A phenylalanine surrounded by arginines marks the site we are looking at, a largely helical surface of the large ribosomal subunit protein bL17. Our binder is a nanobody. Nothing here has been assayed: every structure and every effect on binding is a model's prediction.

Here is the target: MNAVKKARKFGRERNQRRAFLRSLAVSLIARGKIKTTLARAKELRPVAERLVTRAKRSENPVLAHRDARRFLPKEAAAKLVKEIAPRYGTRNGGYTRIIKLNRRSGDASRMAFIEFV

And here is the starting nanobody: QVQLVESGGGLVQPGGSLRLSCAASGFSFETSYNIYMGWFRQAPGQGLEAVAAIDLFLGDTYYADSVKGRFTISRDNSKNTLYLQMNSLRAEDTAVYYCAAIEYEGYGSSRSRTYWGQGTLVTVSS

Computed backbone of the complex, before any changes:
């Protein structure tokens, strides 16, 4: 059973990035638009887009909510499935936009908004 | 029921290449939120070593230092299949290679369940 232990430890080492992106996604879902660094917005966009796509593909909202709860807390999962995803019925992708803010130094601290369109 | 079936192992000369496949059933790569998949190997007389892994939802990858730059993990969501491209193979890469899926329980849980394939033998020798 050493393999089972090593497999679980491996997954645990990756959990910090997962928790970070989950927190950003929850904020975006709750507010519709958030301010963060450009780097973080670029990391969040594919996650947010994938969440919308998966919620859209389900024709059963009970199952879509249950599946989304595997990544999101209850309120965020409900808002994603019941409010956000339905906006994009026939649209395939392009559910978010990143708006770069004016920068004073042009480095990695550049800020941006990310929002659902 | 989750099942993982590896294929693609065999005998190859040093410096050669192989591509391992792991066909998964019982869950979908495209709709999974909390599954990591990976390749593990066990060489004769050695313990099990994690080789490479991917988060099926986030896309993050991990590689053991011993294989970085030589091995590439990938997947094809439409075929529900995980791959390991192994290039520049060396004698020390000889092992039984196992595909694994690590499924975490819901939001905030550290509890997980691991599913294993039966393994595929890779032999690197002249």
């Amino acid at each position: 059973m050493n393999a089972v232990k090593k497999a679980r430890k491996f997954g645990r080492e990756r959990n910090q990035r997962r928790a970070f992106l989950r927190s950003l996604a929850v904020s975006l879902i709750a507010r519709g638009k958030i301010k963060t660094t450009l780097a973080r917005a670029k990391e969040l966009r594919p996650v947010a887009e994938r969440l919308v796509t998966r919620a859209k593909r389900s024709e059963n909202p009970v199952l879509a909510h249950r599946d989304a709860r595997r990544f999101l807390p209850k309120e965020a999962a409900a808002k994603l499935v019941k409010e956000i995803a339905p906006r994009y019925g026939t649209r395939n992708g392009g559910y978010t936009r990143i708006i770069k803010l004016n920068r004073r130094s042009g480095d990695a601290s550049r800020m941006a908004f990310i929002e659902f369109v | 029921q989750v099942q993982l079936v590896e294929s693609g192992g065999g005998l190859v000369q040093p410096g050669g290449s192989l591509r391992l496949s792991c066909a998964a059933s019982g869950f979908s790569f495209e709709t999974s939120y909390n599954i990591y998949m990976g390749w593990f190997r066990q060489a004769p007389g050695q313990g099990l070593e994690a080789v490479a892994a991917i988060d099926l939802f986030l896309g993050d990858t991990y590689y053991a230092d011993s294989v970085k730059g030589r091995f590439t993990i990938s997947r094809d969501n439409s075929k529900n299949t995980l791959y390991l491209q192994m290039n520049s193979l060396r004698a020390e890469d000889t092992a039984v290679y196992y595909c694994a899926a690590i499924e975490y329980e819901g939001y905030g849980s550290s509890r997980s369940r691991t599913y294993w394939g039966q393994g595929t033998l890779v032999t690197v020798s002249s």

We number each chain sequentially, without an antibody scheme. That phenylalanine is the target's Phe71, and the binder's Tyr33, Phe57, Leu58 and Tyr107 all rest against it. Each trial makes substitutions in the best design so far, which we call the baseline.

## Trial 1: Three positions in CDR3

We begin with Y104H, Y107N and S112N. The binder's Tyr104 lies against target Gly11, Tyr107 covers target Arg22, Phe71, Leu72 and Pro73, and Ser112 only grazes target Arg8.

The combination is computed to be favorable and becomes the baseline. His104 now hydrogen-bonds to target Arg14 and Asn107 to target Arg22, while Asn112 has no lasting partner. The binder's Asp55 also moves its salt bridge from target Arg18 to Arg14. Smaller polar side chains plausibly suit these arginines, though we cannot credit any single substitution.

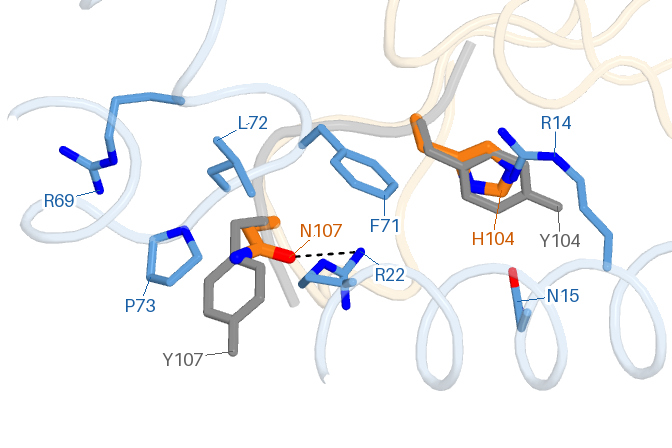
Y107N and Y104H, with old side chains in gray, new ones in orange, and target residues including Arg14, Arg22 and Phe71 in blue. Throughout, dashed lines are the polar contacts of just the one model drawn; the text counts only contacts that most of the models share.

## Trial 2: Charges in CDR1, with position 107

Next come E30Q, N34E and N107Y. The binder's Glu30 has a salt bridge with target Arg57 and a backbone hydrogen bond to target Arg54. Asn34 leans on target Arg70, and Asn107 bonds to target Arg22.

This set is computed to be strongly unfavorable, and the nanobody can no longer be placed reliably. Since the starting design accommodates Tyr107, suspicion falls on the relocated CDR1 charge, but the trial does not isolate it.

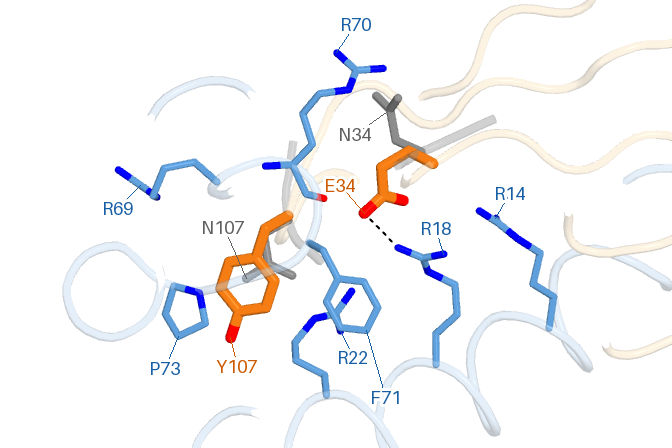
N107Y and N34E, with target Arg22, Arg70 and Phe71 among the residues drawn.

## Trial 3: The CDR2 tip and position 104

Now consider F57W, L58N and H104T. The binder's Phe57 sits among target Val47, Arg50, Leu51, Arg54 and Phe71. Beside it, Leu58 touches target Arg18, Leu21, Val47 and Phe71, while His104 bonds to target Arg14.

The computed effect is heavily unfavorable, leaving no trustworthy bound arrangement. Tryptophan may crowd the hydrophobic patch, asparagine may be too polar for it, and threonine may fall short of Arg14.

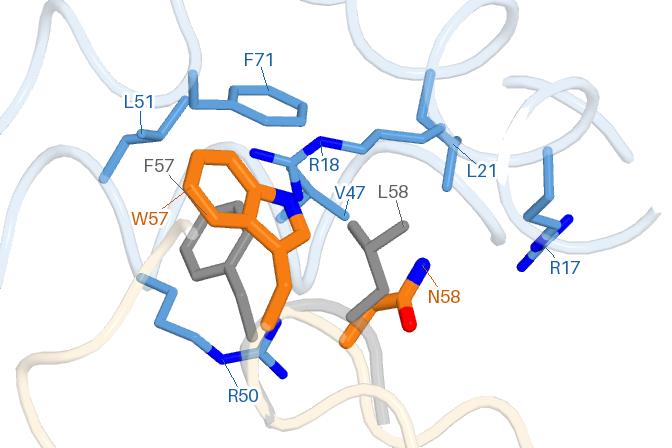
F57W and L58N, laid onto the baseline's pose beside target Leu21, Val47, Leu51 and Phe71.

## Trial 4: A ring at position 107

N107F alone replaces the CDR3 asparagine that lies against target Arg22 and hydrogen-bonds to it.

The substitution is computed to be unfavorable, so asparagine stays. Phe107 does reach target Arg22, Leu72 and Pro73, and its backbone bonds to that of target Arg69. But the hydrogen bond to Arg22 is gone, and we can infer that a polar group suits this spot better than a ring with broader contact.

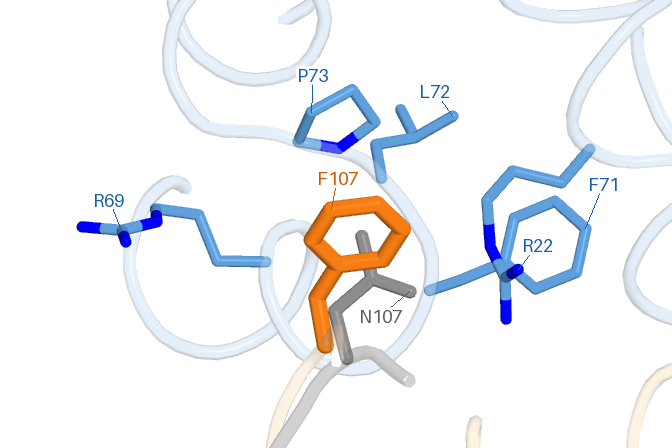
N107F beside target Arg22, Arg69, Leu72 and Pro73.

## Trial 5: Proline at position 36

In CDR1, Y36P replaces a tyrosine that rests on target Arg14.

The change is computed to be roughly neutral, and we keep the baseline. Pro36 still touches Arg14. The binder's Asn34 gains a hydrogen bond to that arginine and Asp55 regains target Arg18, but His104 and Asn107 lose their hydrogen bonds. The aromatic ring appears dispensable, with gains and losses perhaps cancelling.

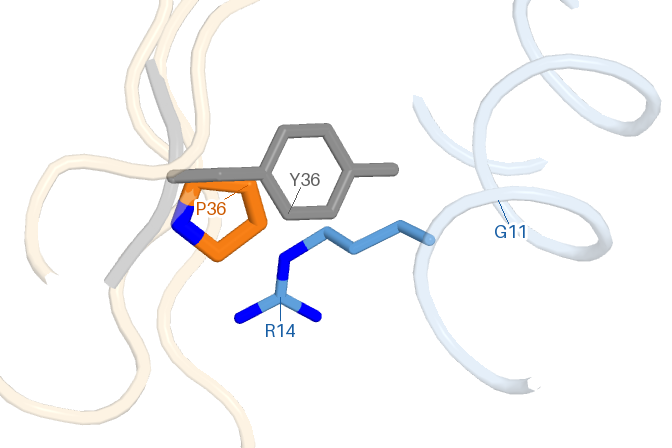
Y36P with target Gly11 and Arg14.

## Trial 6: Glutamates in CDR2

What about F57E with Y62E? The binder's Phe57 occupies the patch flanked by target Arg50 and Arg54, and Tyr62 lies along target Phe10, Glu13 and Arg14.

Together they are computed to be very unfavorable, and no convincing complex emerges. Nearby arginines do not guarantee a home for an acid. The likely cost is putting charges against nonpolar surface, with possible repulsion from target Glu13.

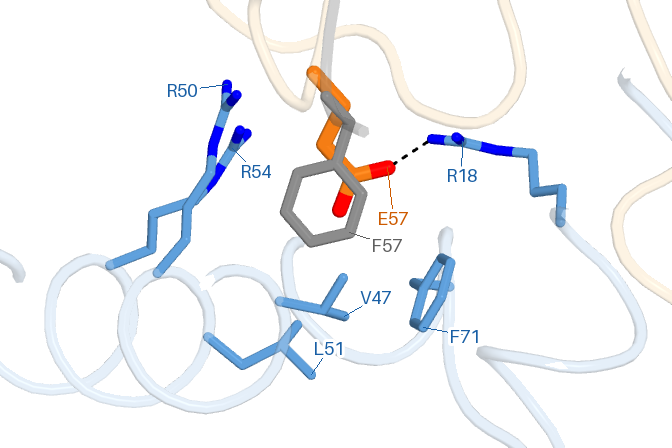
F57E among target Val47, Arg50, Leu51, Arg54 and Phe71.

## Trial 7: Consecutive CDR2 positions

Here we have D55P, L56F and F57S. The binder's Asp55 pairs with target Arg14, Leu56 just brushes target Arg54, and Phe57 nestles against target Val47, Leu51 and Phe71.

The result is computed to be sharply unfavorable, with no dependable pose to inspect. Losing the charge, losing the ring at 57 or constraining the loop with proline could each contribute.

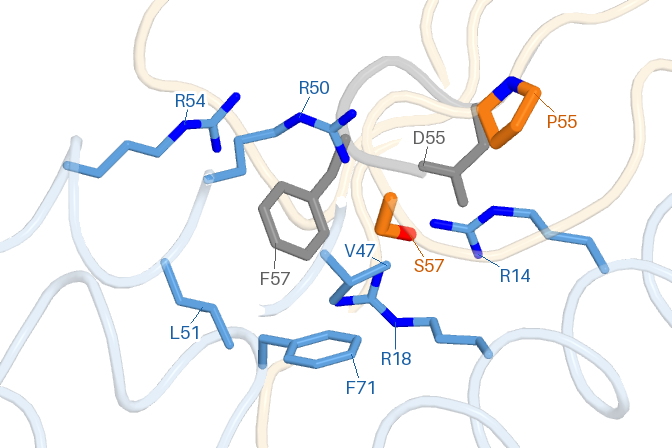
F57S and D55P, superimposed on the baseline's pose near target Arg14, Arg18, Val47 and Phe71.

## Trial 8: Leucines at 31 and 62

T31L alters a CDR1 threonine that scarcely reaches target Arg54, and Y62L replaces the CDR2 ring lying on target Phe10, Glu13 and Arg14.

This pair is computed to be unfavorable by a wide margin, and the binder's placement becomes uncertain. Leucine may be a poor stand-in for a flat ring beside Phe10, although position 31 could share the blame.

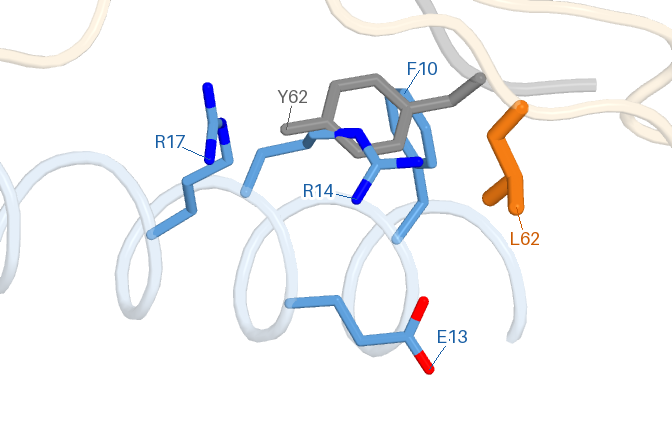
Y62L with target Phe10, Glu13, Arg14 and Arg17.

## Trial 9: Leucine at position 36

With Y36L we return to the CDR1 tyrosine that lies on target Arg14.

Leucine is computed to be favorable and joins the baseline. It keeps the Arg14 contact, and the binder's Asp55 now pairs with target Arg18 as well as Arg14. Proline also restores that salt bridge, but gives up hydrogen bonds elsewhere. Perhaps a smaller side chain lets the arginines settle around Asp55, and leucine allows this with less disturbance.

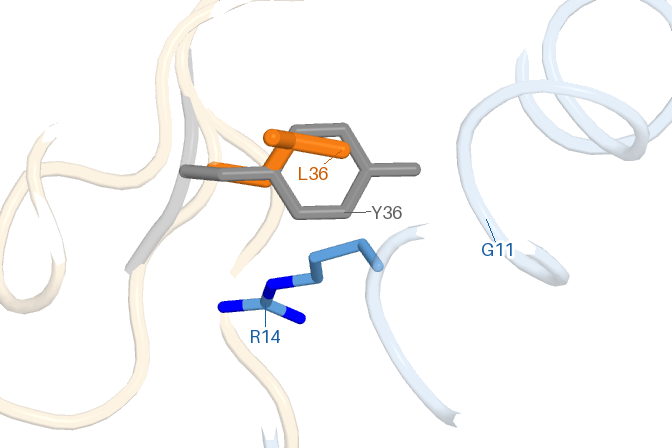
Y36L beside target Gly11 and Arg14.

## Trial 10: Tryptophan at position 56

L56W enlarges a CDR2 residue that makes only glancing contact with target Arg54.

The computed outcome is unfavorable, so we retain leucine. Trp56 finds no consistent partner on the target, and the contacts do not explain the penalty.

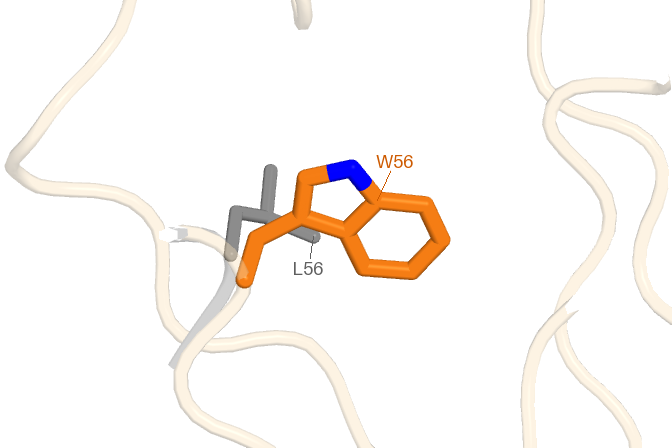
L56W, with no target residue near enough to draw.

## Trial 11: A longer amide at 107

N107Q adds a methylene group in CDR3. In the current baseline, Asn107 only skims target Arg22 and the stretch from Arg69 to Pro73.

We get essentially no computed change, and the substitution is not carried forward. Gln107 settles against target Arg22 and Phe71, while the binder's Glu30 loses its salt bridge to target Arg57. Either amide seems acceptable here.

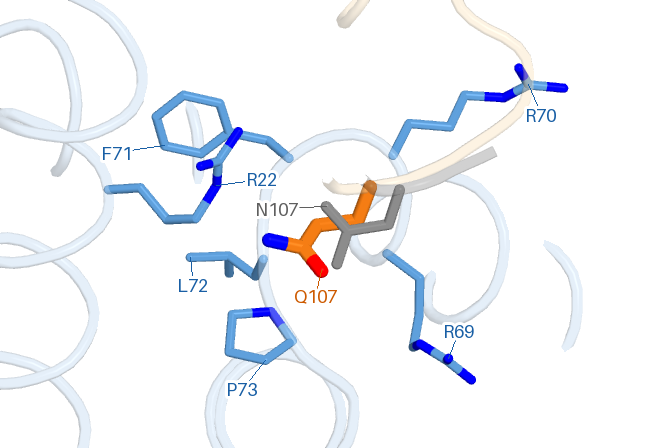
N107Q near target Arg22 and Arg69 through Pro73.

## Trial 12: Glutamates at 58 and 104

Now take L58E and H104E. The binder's Leu58 contacts target Arg18, Leu21, Val47 and Phe71, and His104 hydrogen-bonds to target Arg14.

These are computed to be strongly unfavorable, and no well-defined pose remains. Burying a carboxylate among Leu58's hydrophobic neighbors is a likely cost, though losing the histidine may matter too.

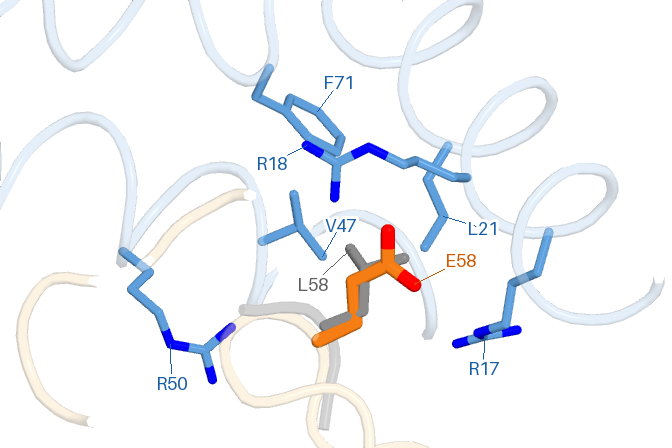
L58E among target Arg18, Leu21, Val47 and Phe71.

## Trial 13: Positions 33 and 60

Y33E comes paired with D60W. The binder's Tyr33 lies against target Arg54, Asp67, Ala68, Arg70 and Phe71, with a backbone hydrogen bond to target Arg18. Asp60 forms a salt bridge with target Arg17.

The pair is computed to be severely unfavorable, giving no credible complex. Removing a broad aromatic contact and a charge pair together probably explains it, but we cannot divide the cost between them.

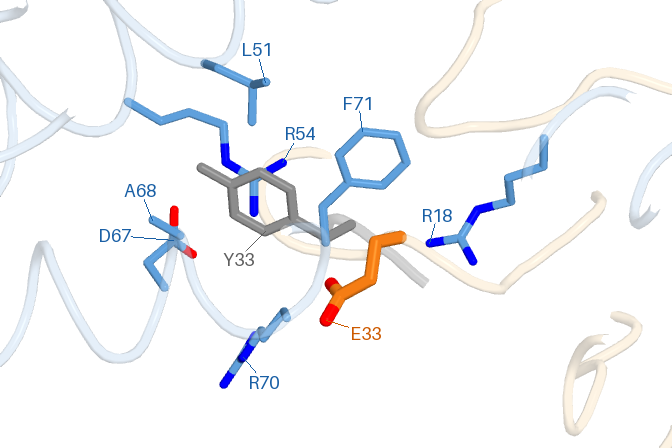
Y33E with target Arg54, Asp67, Arg70 and Phe71.

## Trial 14: Longer side chains at 32 and 55

Consider S32Q and D55E. The binder's Ser32 has a backbone hydrogen bond to target Arg54, and Asp55 bridges target Arg14 and Arg18.

Although charge is preserved, the computed effect is highly unfavorable. The nanobody shifts: Gln32 loses the hydrogen bond, Glu55 pairs only with Arg18, and Leu36 leaves Arg14. New contacts, including some from CDR3 to target Arg8, evidently do not compensate. Side-chain length seems to matter at one or both positions.

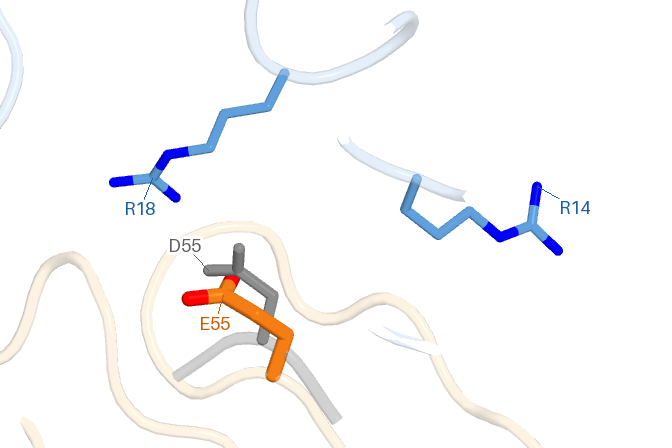
D55E with target Arg14 and Arg18.

## Trial 15: Positions 57, 60 and 107

This trial combines F57L, D60N and N107D. The binder's Phe57 sits against target Val47, Leu51 and Phe71, Asp60 pairs with target Arg17, and Asn107 hovers near target Arg22.

The trio is computed to be deeply unfavorable, with the binding mode unresolved. Leucine may underfill the space the ring leaves, and asparagine cannot form a salt bridge, but neither effect is separated from the new charge at 107.

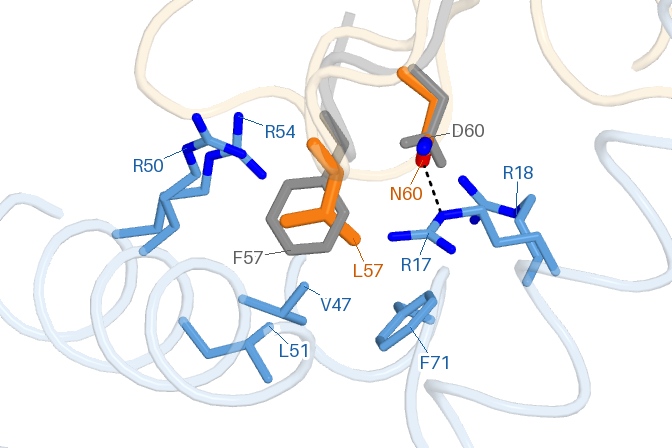
F57L and D60N near target Arg17, Val47, Leu51 and Phe71.

## Trial 16: Branched side chains at 58 and 108

We turn to L58I and G108L. The binder's Leu58 touches target Arg18, Leu21, Val47 and Phe71, while Gly108 in CDR3 has no persistent contact.

Computed to be favorable, both substitutions enter the baseline. Ile58 now rests on target Arg17 and Leu21. Leu108 lies over target Gly11 and makes a backbone hydrogen bond to target Asn15. The gain may come from covering the helix where glycine leaves it open, from the repacking at 58, or from both.

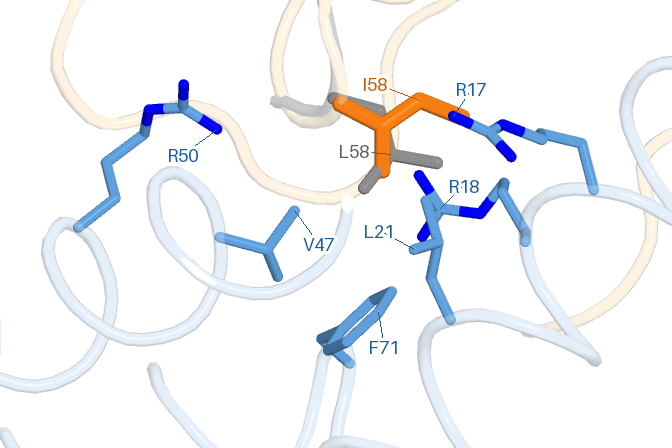
L58I among target Arg17, Arg18, Leu21, Val47 and Phe71.

## What this target wants

That design is the best overall, and its predicted binding is far more favorable than the start's, with a confidently modelled interface. It carries Y36L, L58I, Y104H, Y107N, G108L and S112N.

Here is its sequence: QVQLVESGGGLVQPGGSLRLSCAASGFSFETSYNILMGWFRQAPGQGLEAVAAIDLFIGDTYYADSVKGRFTISRDNSKNTLYLQMNSLRAEDTAVYYCAAIEHEGNLSSRNRTYWGQGTLVTVSS

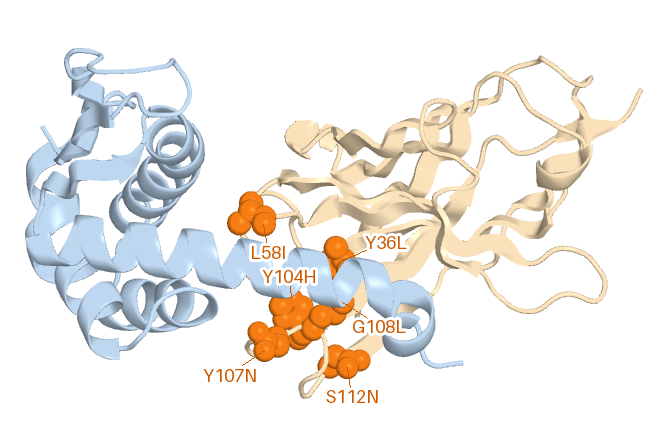
The whole final complex, with the target in pale blue, the binder in pale orange and the substituted side chains as orange spheres.

The predictions favor a hydrophobic center bordered by carefully placed acids. On the binder, that means aromatic Tyr33 by target Arg54 and Arg70, Phe57 against target Val47, Leu51 and Phe71, Tyr62 on target Phe10, and an aliphatic residue at 58 by target Leu21. The short acids Asp55 and Asp60 meet target Arg14, Arg18 and Arg17. These positions change only in combinations, so their individual importance is inferred.

Single substitutions give firmer advice: the predictions prefer leucine at binder position 36, an amide over phenylalanine at 107, and leucine over tryptophan at 56. His104 and Leu108, each introduced in a favorable group, extend the contact along the target helix bearing Gly11, Arg14 and Asn15.

What the predictions discourage is giving up the central rings, disturbing the aspartates, or putting glutamate on a hydrophobic contact merely because arginines are nearby.